The starting design was an antibody Fv placed against a bacterial cold shock domain-containing protein.

Target sequence: MTGTIKTLRTEKGFGFISDGAGQEYFFHQSAIYGEGIDKLREGDSVEFDLGAAGPKGPRAENVRRTST

Starting design: VH: QVQLQQPGAELVKPGASVKLSCKASGYTFTSFLINWVKQRPGQGLEWIGNVIPANGATNYNEKFKNKATLTVDTSSSTAYMQLSSLTSDDSAFYYCVRSVNTAFDYWGQGTLVTVSA VL: EIVMTQAAPSVPVTPGESVSISCRSSKSLLQDDGNIYLNWFLQRPGQSPQLLIYRVSNRFSGVPDRFSGSGSETAFTLRTSRVEAEDVGVYYCMQISEESITFGSGTKLELK

This is the structural model for those sequences.
């Protein structure tokens, strides 16, 4: 799946990815593939795998930046 | 024209199970969560759980984890809730509800489940 | 668990009045992301609930601008100005948190 980092709380170790339909996907810093959360910025294009369900919505796993 | 279509009523006997359907149309089924909500006649609303149609992942209210089972069939754009070991306390309206970014934006018309001997 | 309280079970109104409906939470709804996920629904007689307001103050598409929402952390208000006959029904608040999803008990808006 692809999306854009919408919200990034680096100090708390989490963020949200938005897709083209407006759905937001929660990710914890432990779900970032390869690079750490310090290498991500709001507005970055990412790929991710769909993870677990939560009360607020879906989680993202294996989050990785796709653009330069 | 987002729609969630549910059958109007189900009459079932105590101790049996029932499988409620929720057919989605007018949007991309795999892009939104489906939630289920219980409303007993003249009473408030209770969240039962949700499912992610794209991968079938579920999250349950602890009160319902041994009562309800949520599934999806993406080929027919249909969500299902099975209620097991039915008692009179299970007699209620049951709604399926689409959600995105915490907004419960479109509701089915509800299925009235009546548990009667 | 987070308990949502709507203290007024019903509110009688005359068409054209402005009315406010209150909802309180047993805990702060402020999430770690800085958002509060508090929604309002109207259930008209014989119908399923419909979304009016999401995230405290955002009107859902197609909802008349006479509806507005406000509040902070534990205390929330839905206001409708110039009440119309179609506004009759039961109003529910709902919170979403990492812990749970819970609804208020409902406030019935009815004509005098």
């Amino acid at each position: 799946m692809t999306g854009t980092i919408k919200t990034l709380r680096t100090e708390k170790g989490f963020g949200f990815i938005s897709d083209g339909a407006g759905q937001e996907y929660f990710f914890h810093q432990s779900a970032i593939y390869g690079e750490g959360i310090d290498k991500l910025r709001e507005g970055d294009s990412v790929e991710f795998d769909l993870g677990a369900a939560g009360p607020k919505g879906p989680r993202a796993e294996n989050v990785r930046r796709t653009s330069t | 024209q987002v729609q969630l279509q549910q059958p109007g009523a189900e009459l079932v006997k105590p101790g049996a199970s029932v499988k409620l359907s929720c057919k989605a149309s007018g949007y991309t089924f795999t892009s939104f969560l489906i939630n289920w909500v219980k409303q007993r006649p003249g009473q408030g609303l209770e969240w039962i759980g949700n499912v992610i149609p794209a991968n079938g992942a579920t999250n349950y209210n602890e009160k319902f984890k041994n009562k309800a089972t949520l599934t999806v069939d993406t080929s027919s754009s249909t969500a299902y809730m099975q209620l097991s070991s039915l008692t009179s306390d299970d007699s209620a309206f049951y709604y399926c509800v689409r959600s995105v970014n915490t907004a419960f934006d479109y509701w089915g018309q509800g299925t009235l489940v009546t548990v009667s001997a | 668990e987070i308990v949502m309280t709507q203290a007024a079970p019903s509110v009688p109104v005359t068409p054209g009045e402005s009315v406010s409906i209150s909802c309180r939470s047993s805990k702060s709804l402020l999430q770690d992301d800085g958002n509060i996920y508090l929604n309002w629904f109207l259930q008209r007689p014989g119908q399923s609930p419909q979304l009016l307001i999401y995230r405290v103050s955002n009107r859902f598409s197609g909802v008349p601008d006479r509806f507005s929402g406000s509040g902070s952390e534990t205390a929330f208000t839905l206001r409708t100005s110039r009440v119309e006959a179609e506004d009759v029904g039961v109003y529910y608040c709902m919170q979403i948190s990492e812990e749970s999803i819970t609804f208020g008990s409902g406030t019935k808006l009815e004509l005098k």

All structures here were modelled, and whether a mutation strengthened, weakened or maintained binding was decided by computation, not measurement. H: and L: mark the binder's heavy and light chains, each numbered sequentially; unprefixed residues belong to the target.

The Fv sat mainly on the target loop running from Leu50 to Arg59. CDR-H1 and CDR-H2 lay along this loop, while light-chain side chains surrounded Lys56. To one side, CDR-H3 met Gly22, Gln23 and Glu24, and CDR-L1 reached Arg9, Phe14 and Phe16. This design was the first reference.

## Mutant 1: L:Ile96

Changing L:Ile96 to Leu in CDR-L3 left performance about level in silico. Leucine rested against Lys56 as isoleucine had, so shifting the branch point seemed tolerable. Elsewhere, H:Trp47 picked up Pro55, while L:Asp32 let go of Arg9 and Phe14. The reference was kept.

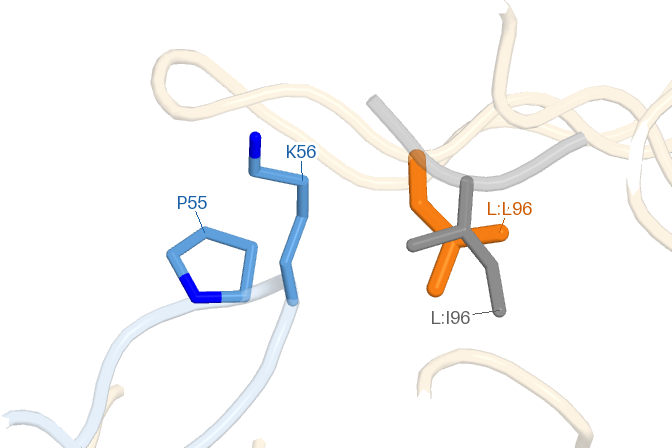
L:Ile96 to Leu beside Pro55 and Lys56, with the old side chain gray, the new one orange and target residues blue. Each close-up shows one of several predicted models, with close polar atoms joined by dashes; only those that persist from model to model count as bonds in the text.

## Mutant 2: H:Asn55

With H:Asn55 to Val in CDR-H2, the mutant underperformed by a wide margin in silico. Asparagine had leaned on Leu50 and hydrogen-bonded to the Gly51 backbone. Valine's side chain cannot make that bond, and its branching may have strained the CDR turn, but no reliable binding mode emerged to check either idea.

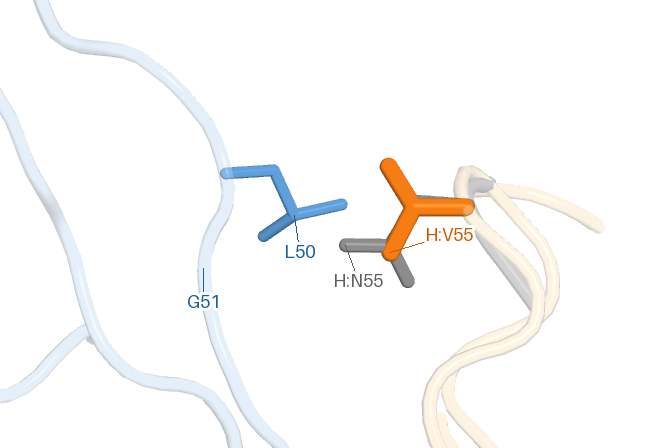
H:Asn55 to Val near Leu50 and Gly51, overlaid on the earlier design's pose.

## Mutant 3: H:Asn50

H:Asn50 to Trp, also in CDR-H2, underperformed the reference in silico. The small amide had hydrogen-bonded to the Gly54 backbone. The mutant could not be placed with confidence, plausibly because an indole was too bulky this close to the target's main chain.

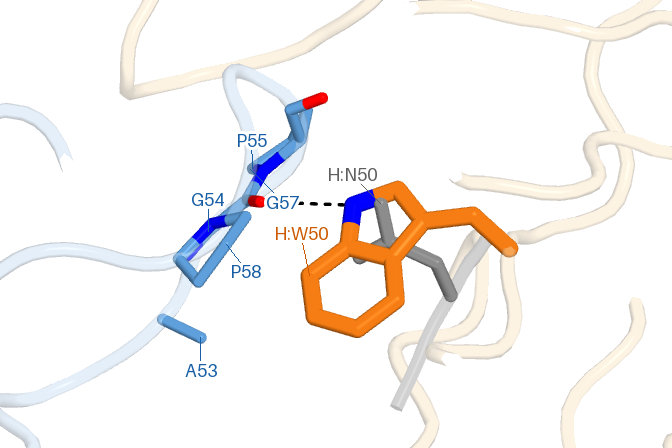
H:Asn50 to Trp with Ala53, Gly54, Pro55, Gly57 and Pro58.

## Mutant 4: L:Asp32 and L:Ser97

Together, L:Asp32 to Trp in CDR-L1 and L:Ser97 to Val in CDR-L3 underperformed heavily in silico. The aspartate had touched Phe14 and bonded through its backbone to Arg9; the serine had only grazed Pro55 and Lys56. Both replacements were larger and more hydrophobic, but the resulting pose was uncertain and neither could be blamed individually.

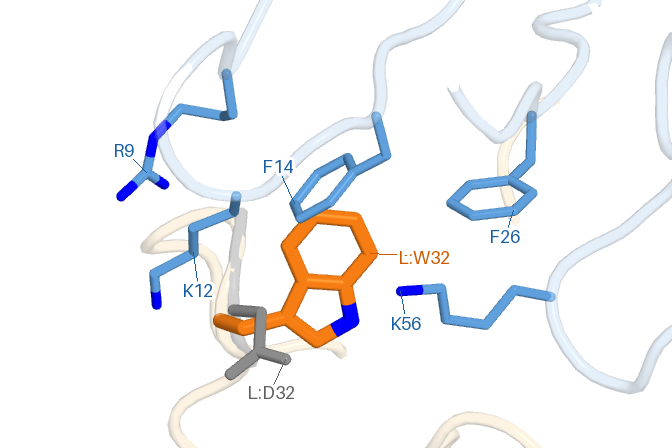
L:Asp32 to Trp, superimposed on the earlier pose, with Arg9, Lys12, Phe14, Phe26 and Lys56.

## Mutant 5: H:Val100

The CDR-H3 mutation H:Val100 to Asp underperformed severely in silico. Valine had packed against Gln23, whereas the aspartate mutant found no dependable pose. Stripping water from a carboxylate was probably costly at a spot previously served by a nonpolar group.

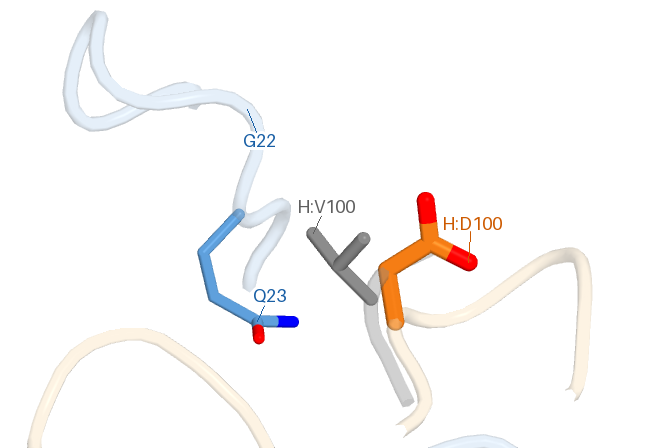
H:Val100 to Asp next to Gly22 and Gln23.

## Mutant 6: H:Val100

H:Val100 to Phe outperformed the reference by a wide margin in silico. The ring kept valine's contact with Gln23 and extended to Gly22. Glycine leaves its backbone exposed, which likely gave a broad nonpolar side chain a surface to cover. This mutant became the reference.

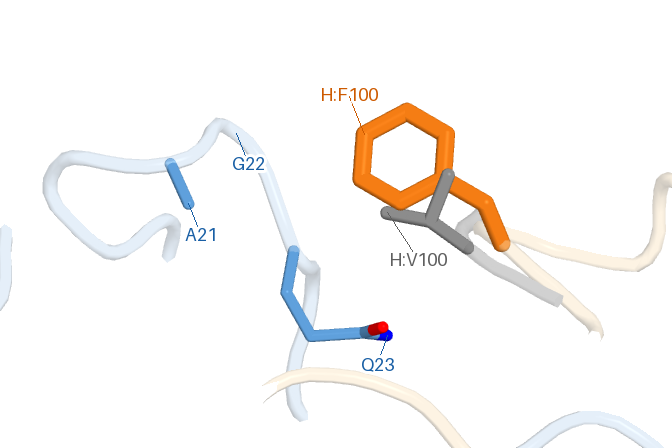
H:Val100 to Phe alongside Ala21, Gly22 and Gln23.

## Mutant 7: H:Leu33

In CDR-H1, H:Leu33 to Glu produced a mutant that greatly underperformed in silico. Leucine had covered Gly57 and Pro58, which offer no charge to balance a carboxylate. That mismatch may explain why no convincing complex was obtained.

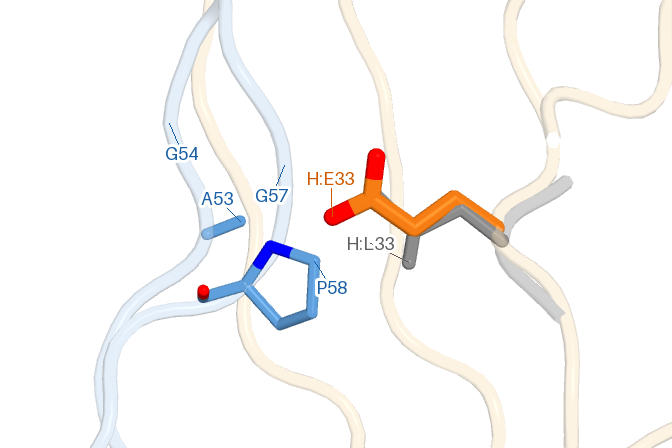
H:Leu33 to Glu with Ala53, Gly54, Gly57 and Pro58.

## Mutant 8: H:Ile52

H:Ile52 to Thr in CDR-H2 outperformed the reference in silico. Isoleucine had spanned Leu50, Ala53 and Pro58; threonine held only Pro58. H:Asn55 lost Leu50 and Gly51, and H:Leu33 lost Pro58. In exchange, H:Asn50 gained a hydrogen bond to the Pro55 backbone, H:Trp47 met Pro55 and H:Phe32 reached Ala21. The smaller side chain apparently let the target loop settle differently, and the mutation was carried forward.

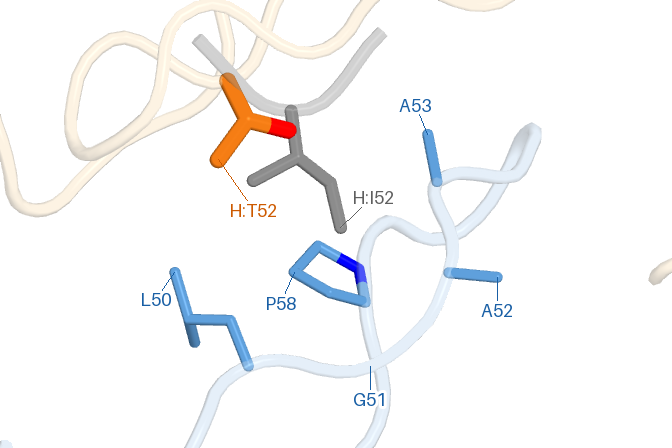
H:Ile52 to Thr near Leu50, Gly51, Ala52, Ala53 and Pro58.

## Mutant 9: L:Asn35 and L:Glu99

Pairing L:Asn35 to Glu in CDR-L1 with L:Glu99 to Thr in CDR-L3 made little difference in silico. L:Asn35 had brushed Phe16, and its replacement made no lasting target contact. L:Thr99 skimmed Pro55 much as glutamate had. Both positions looked peripheral, and although L:Asp33 lost its salt bridge to Lys56, no net cost appeared. Neither mutation was retained.

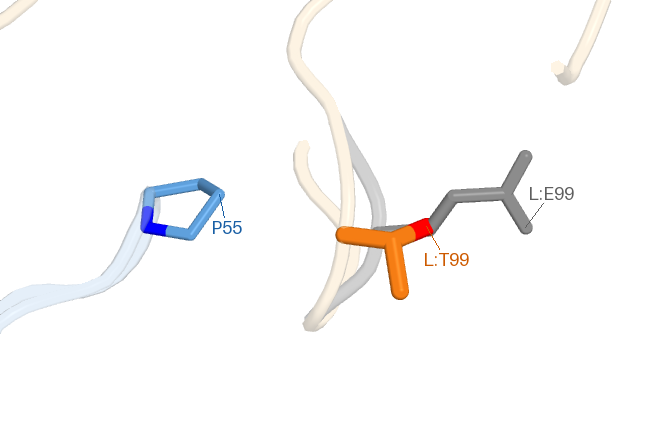
L:Glu99 to Thr beside Pro55.

## Mutant 10: L:Glu98

L:Glu98 to Tyr in CDR-L3 roughly matched the reference in silico. Glutamate had packed on Lys56 and formed salt bridges with Lys56 and Arg59. Tyrosine only brushed Pro55 and Lys56, while H:Thr102 came against the lysine. Perhaps that compensated, or the ion pairs had barely repaid the cost of shedding water. Glutamate stayed.

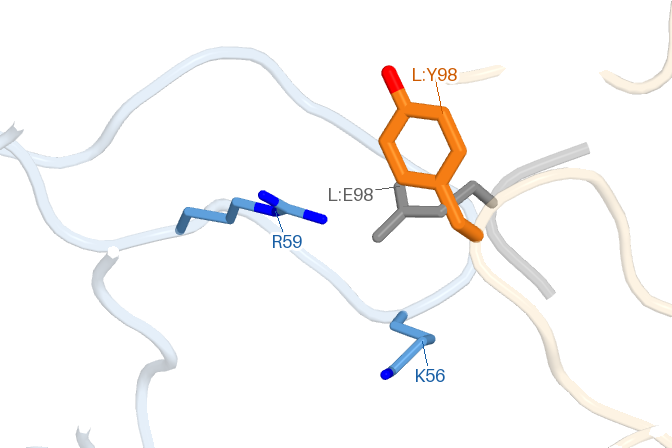
L:Glu98 to Tyr with Lys56 and Arg59.

## Mutant 11: H:Thr52

Taking H:Thr52 to Phe gave a mutant that underperformed in silico. The ring added Tyr25 and Leu50 to the existing Pro58 contact. However, H:Asn50 lost its bond to Gly54, H:Asn59 left Ala53 and H:Phe100 left Gln23. Bulk here seemed to displace more useful contacts, consistent with threonine's earlier advantage over isoleucine.

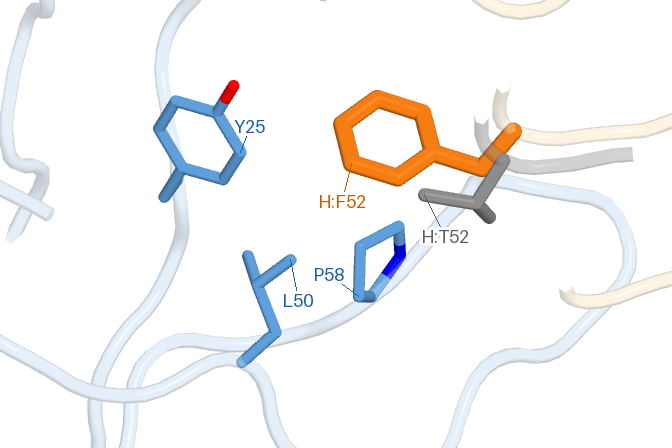
H:Thr52 to Phe among Tyr25, Leu50 and Pro58.

## Mutant 12: H:Phe32 and H:Asn59

The combination of H:Phe32 to Ile in CDR-H1 and H:Asn59 to Met in CDR-H2 outperformed the reference in silico. H:Ile32 gave up the ring's contact with Ala21 and only grazed Gln23. The flexible, nonpolar methionine lay on Gly54 and Pro55, where asparagine had met Ala53 and Gly54. This comparison alone could not divide the credit, and both mutations entered the reference.

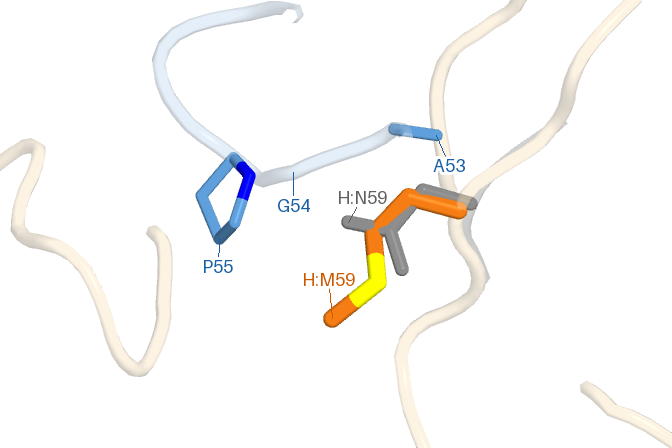
H:Asn59 to Met along Ala53, Gly54 and Pro55.

## Mutant 13: H:Thr28

No appreciable change followed H:Thr28 to Met in silico. Both side chains made only glancing contact with Ala21, suggesting that this CDR-H1 position was too far out for extra length to help. Threonine was kept.

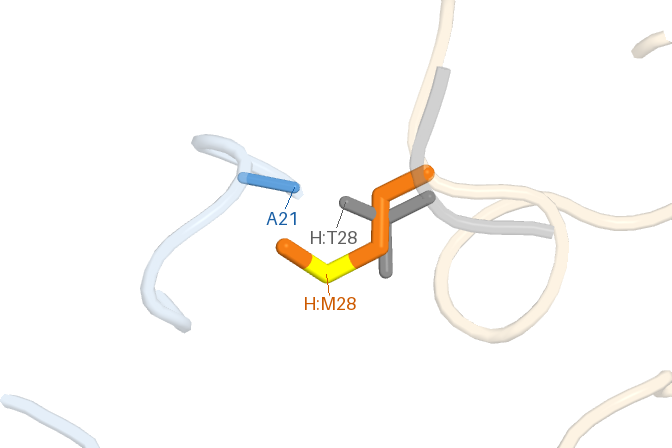
H:Thr28 to Met near Ala21.

## Mutant 14: L:Ile96

L:Ile96 to Met performed on a par with the reference in silico. Isoleucine by then touched Pro55 as well as Lys56, and methionine retained only Lys56. As with leucine, a similarly sized nonpolar group beside the lysine's hydrocarbon stem appeared sufficient. The reference was unchanged.

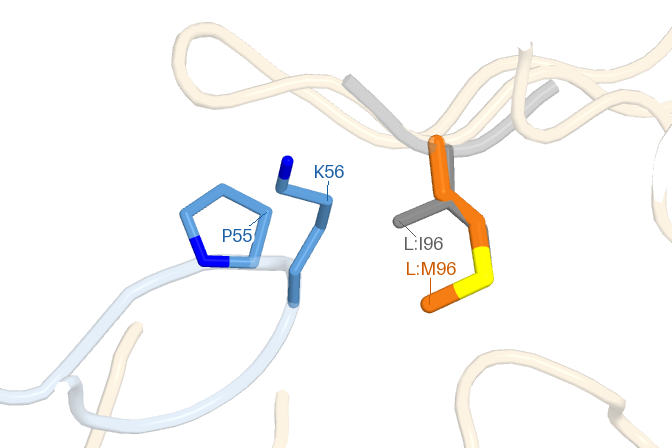
L:Ile96 to Met beside Pro55 and Lys56.

## Mutant 15: H:Asn50

Lengthening H:Asn50 to Gln underperformed in silico. Asparagine's hydrogen bonds to the Gly54 and Pro55 backbone gave way to faint contact with those residues and Gly57. H:Thr102 gained Lys56, but H:Ser31 lost its bond to Asp19, H:Leu33 left Gly57 and H:Thr52 left Pro58. Even one extra methylene seemed to spoil the fit, in keeping with the tryptophan result.

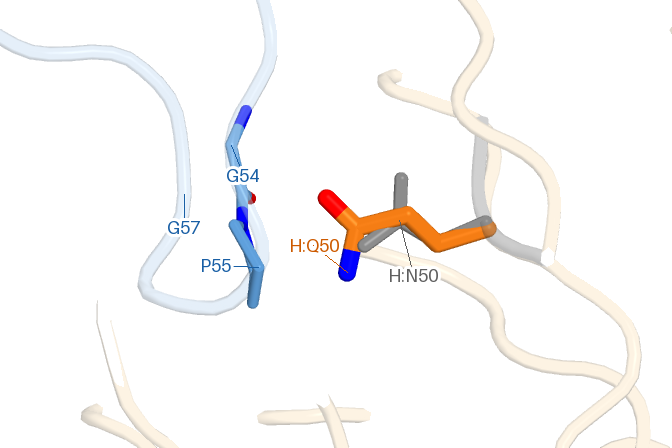
H:Asn50 to Gln with Gly54, Pro55 and Gly57.

## Mutant 16: H:Met59

Reverting H:Met59 to Asn left the design essentially tied with the reference in silico. Contact shifted from Gly54 and Pro55 back to Ala53 and Gly54, and L:Ile96 lost Pro55. Methionine was retained, but its dispensability pointed to H:Phe32 to Ile as the likelier source of mutant 12's gain, which the contacts did not explain.

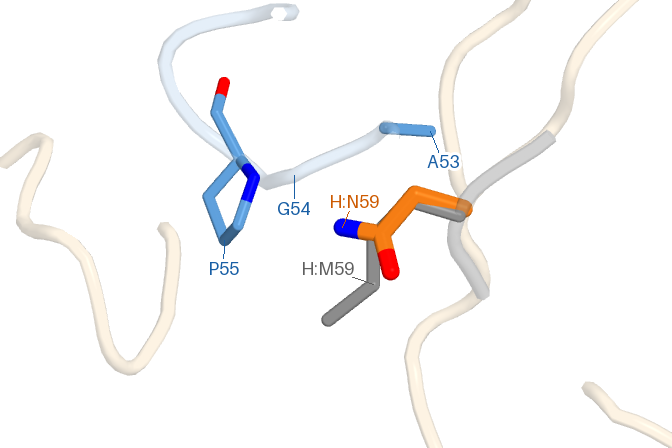
H:Met59 to Asn along Ala53, Gly54 and Pro55.

## The resulting design

Mutant 12 was the best overall, carrying H:Phe32 to Ile, H:Ile52 to Thr, H:Asn59 to Met and H:Val100 to Phe. It far outperformed the starting design in silico, with a confidently predicted interface.

Final design: VH: QVQLQQPGAELVKPGASVKLSCKASGYTFTSILINWVKQRPGQGLEWIGNVTPANGATMYNEKFKNKATLTVDTSSSTAYMQLSSLTSDDSAFYYCVRSFNTAFDYWGQGTLVTVSA VL: EIVMTQAAPSVPVTPGESVSISCRSSKSLLQDDGNIYLNWFLQRPGQSPQLLIYRVSNRFSGVPDRFSGSGSETAFTLRTSRVEAEDVGVYYCMQISEESITFGSGTKLELK

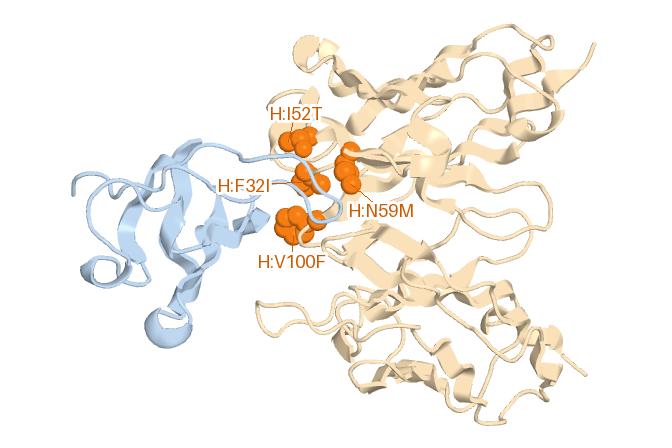
The final complex, with the target pale blue, the binder pale orange and side chains differing from the start as orange spheres.

## What the target wants

The predictions favored a close fit to the target's exposed backbone. Along Gly54 to Pro58, that meant a short hydrogen-bonding amide at H:50, nonpolar leucine at H:33 and a small side chain such as threonine at H:52. At Gly22 and Gln23, they favored an aromatic ring at H:100, with H:Asn101 hydrogen-bonding alongside. Isoleucine appeared preferable to phenylalanine at H:32.

L:Tyr37, L:Ile96, L:Glu98 and L:Ile101 enclosed Pro55 and Lys56, while L:Asp33 lay against Phe14, Phe16 and Phe26. L:96 accepted the similarly sized nonpolar residues tried, the L:Glu98 salt bridges were expendable, and H:28 and H:59 tolerated their substitutions.

The predictions argued against acidic residues at H:33 and H:100, added bulk at H:50 and H:52, valine at H:55, and the pairing of L:Trp32 with L:Val97.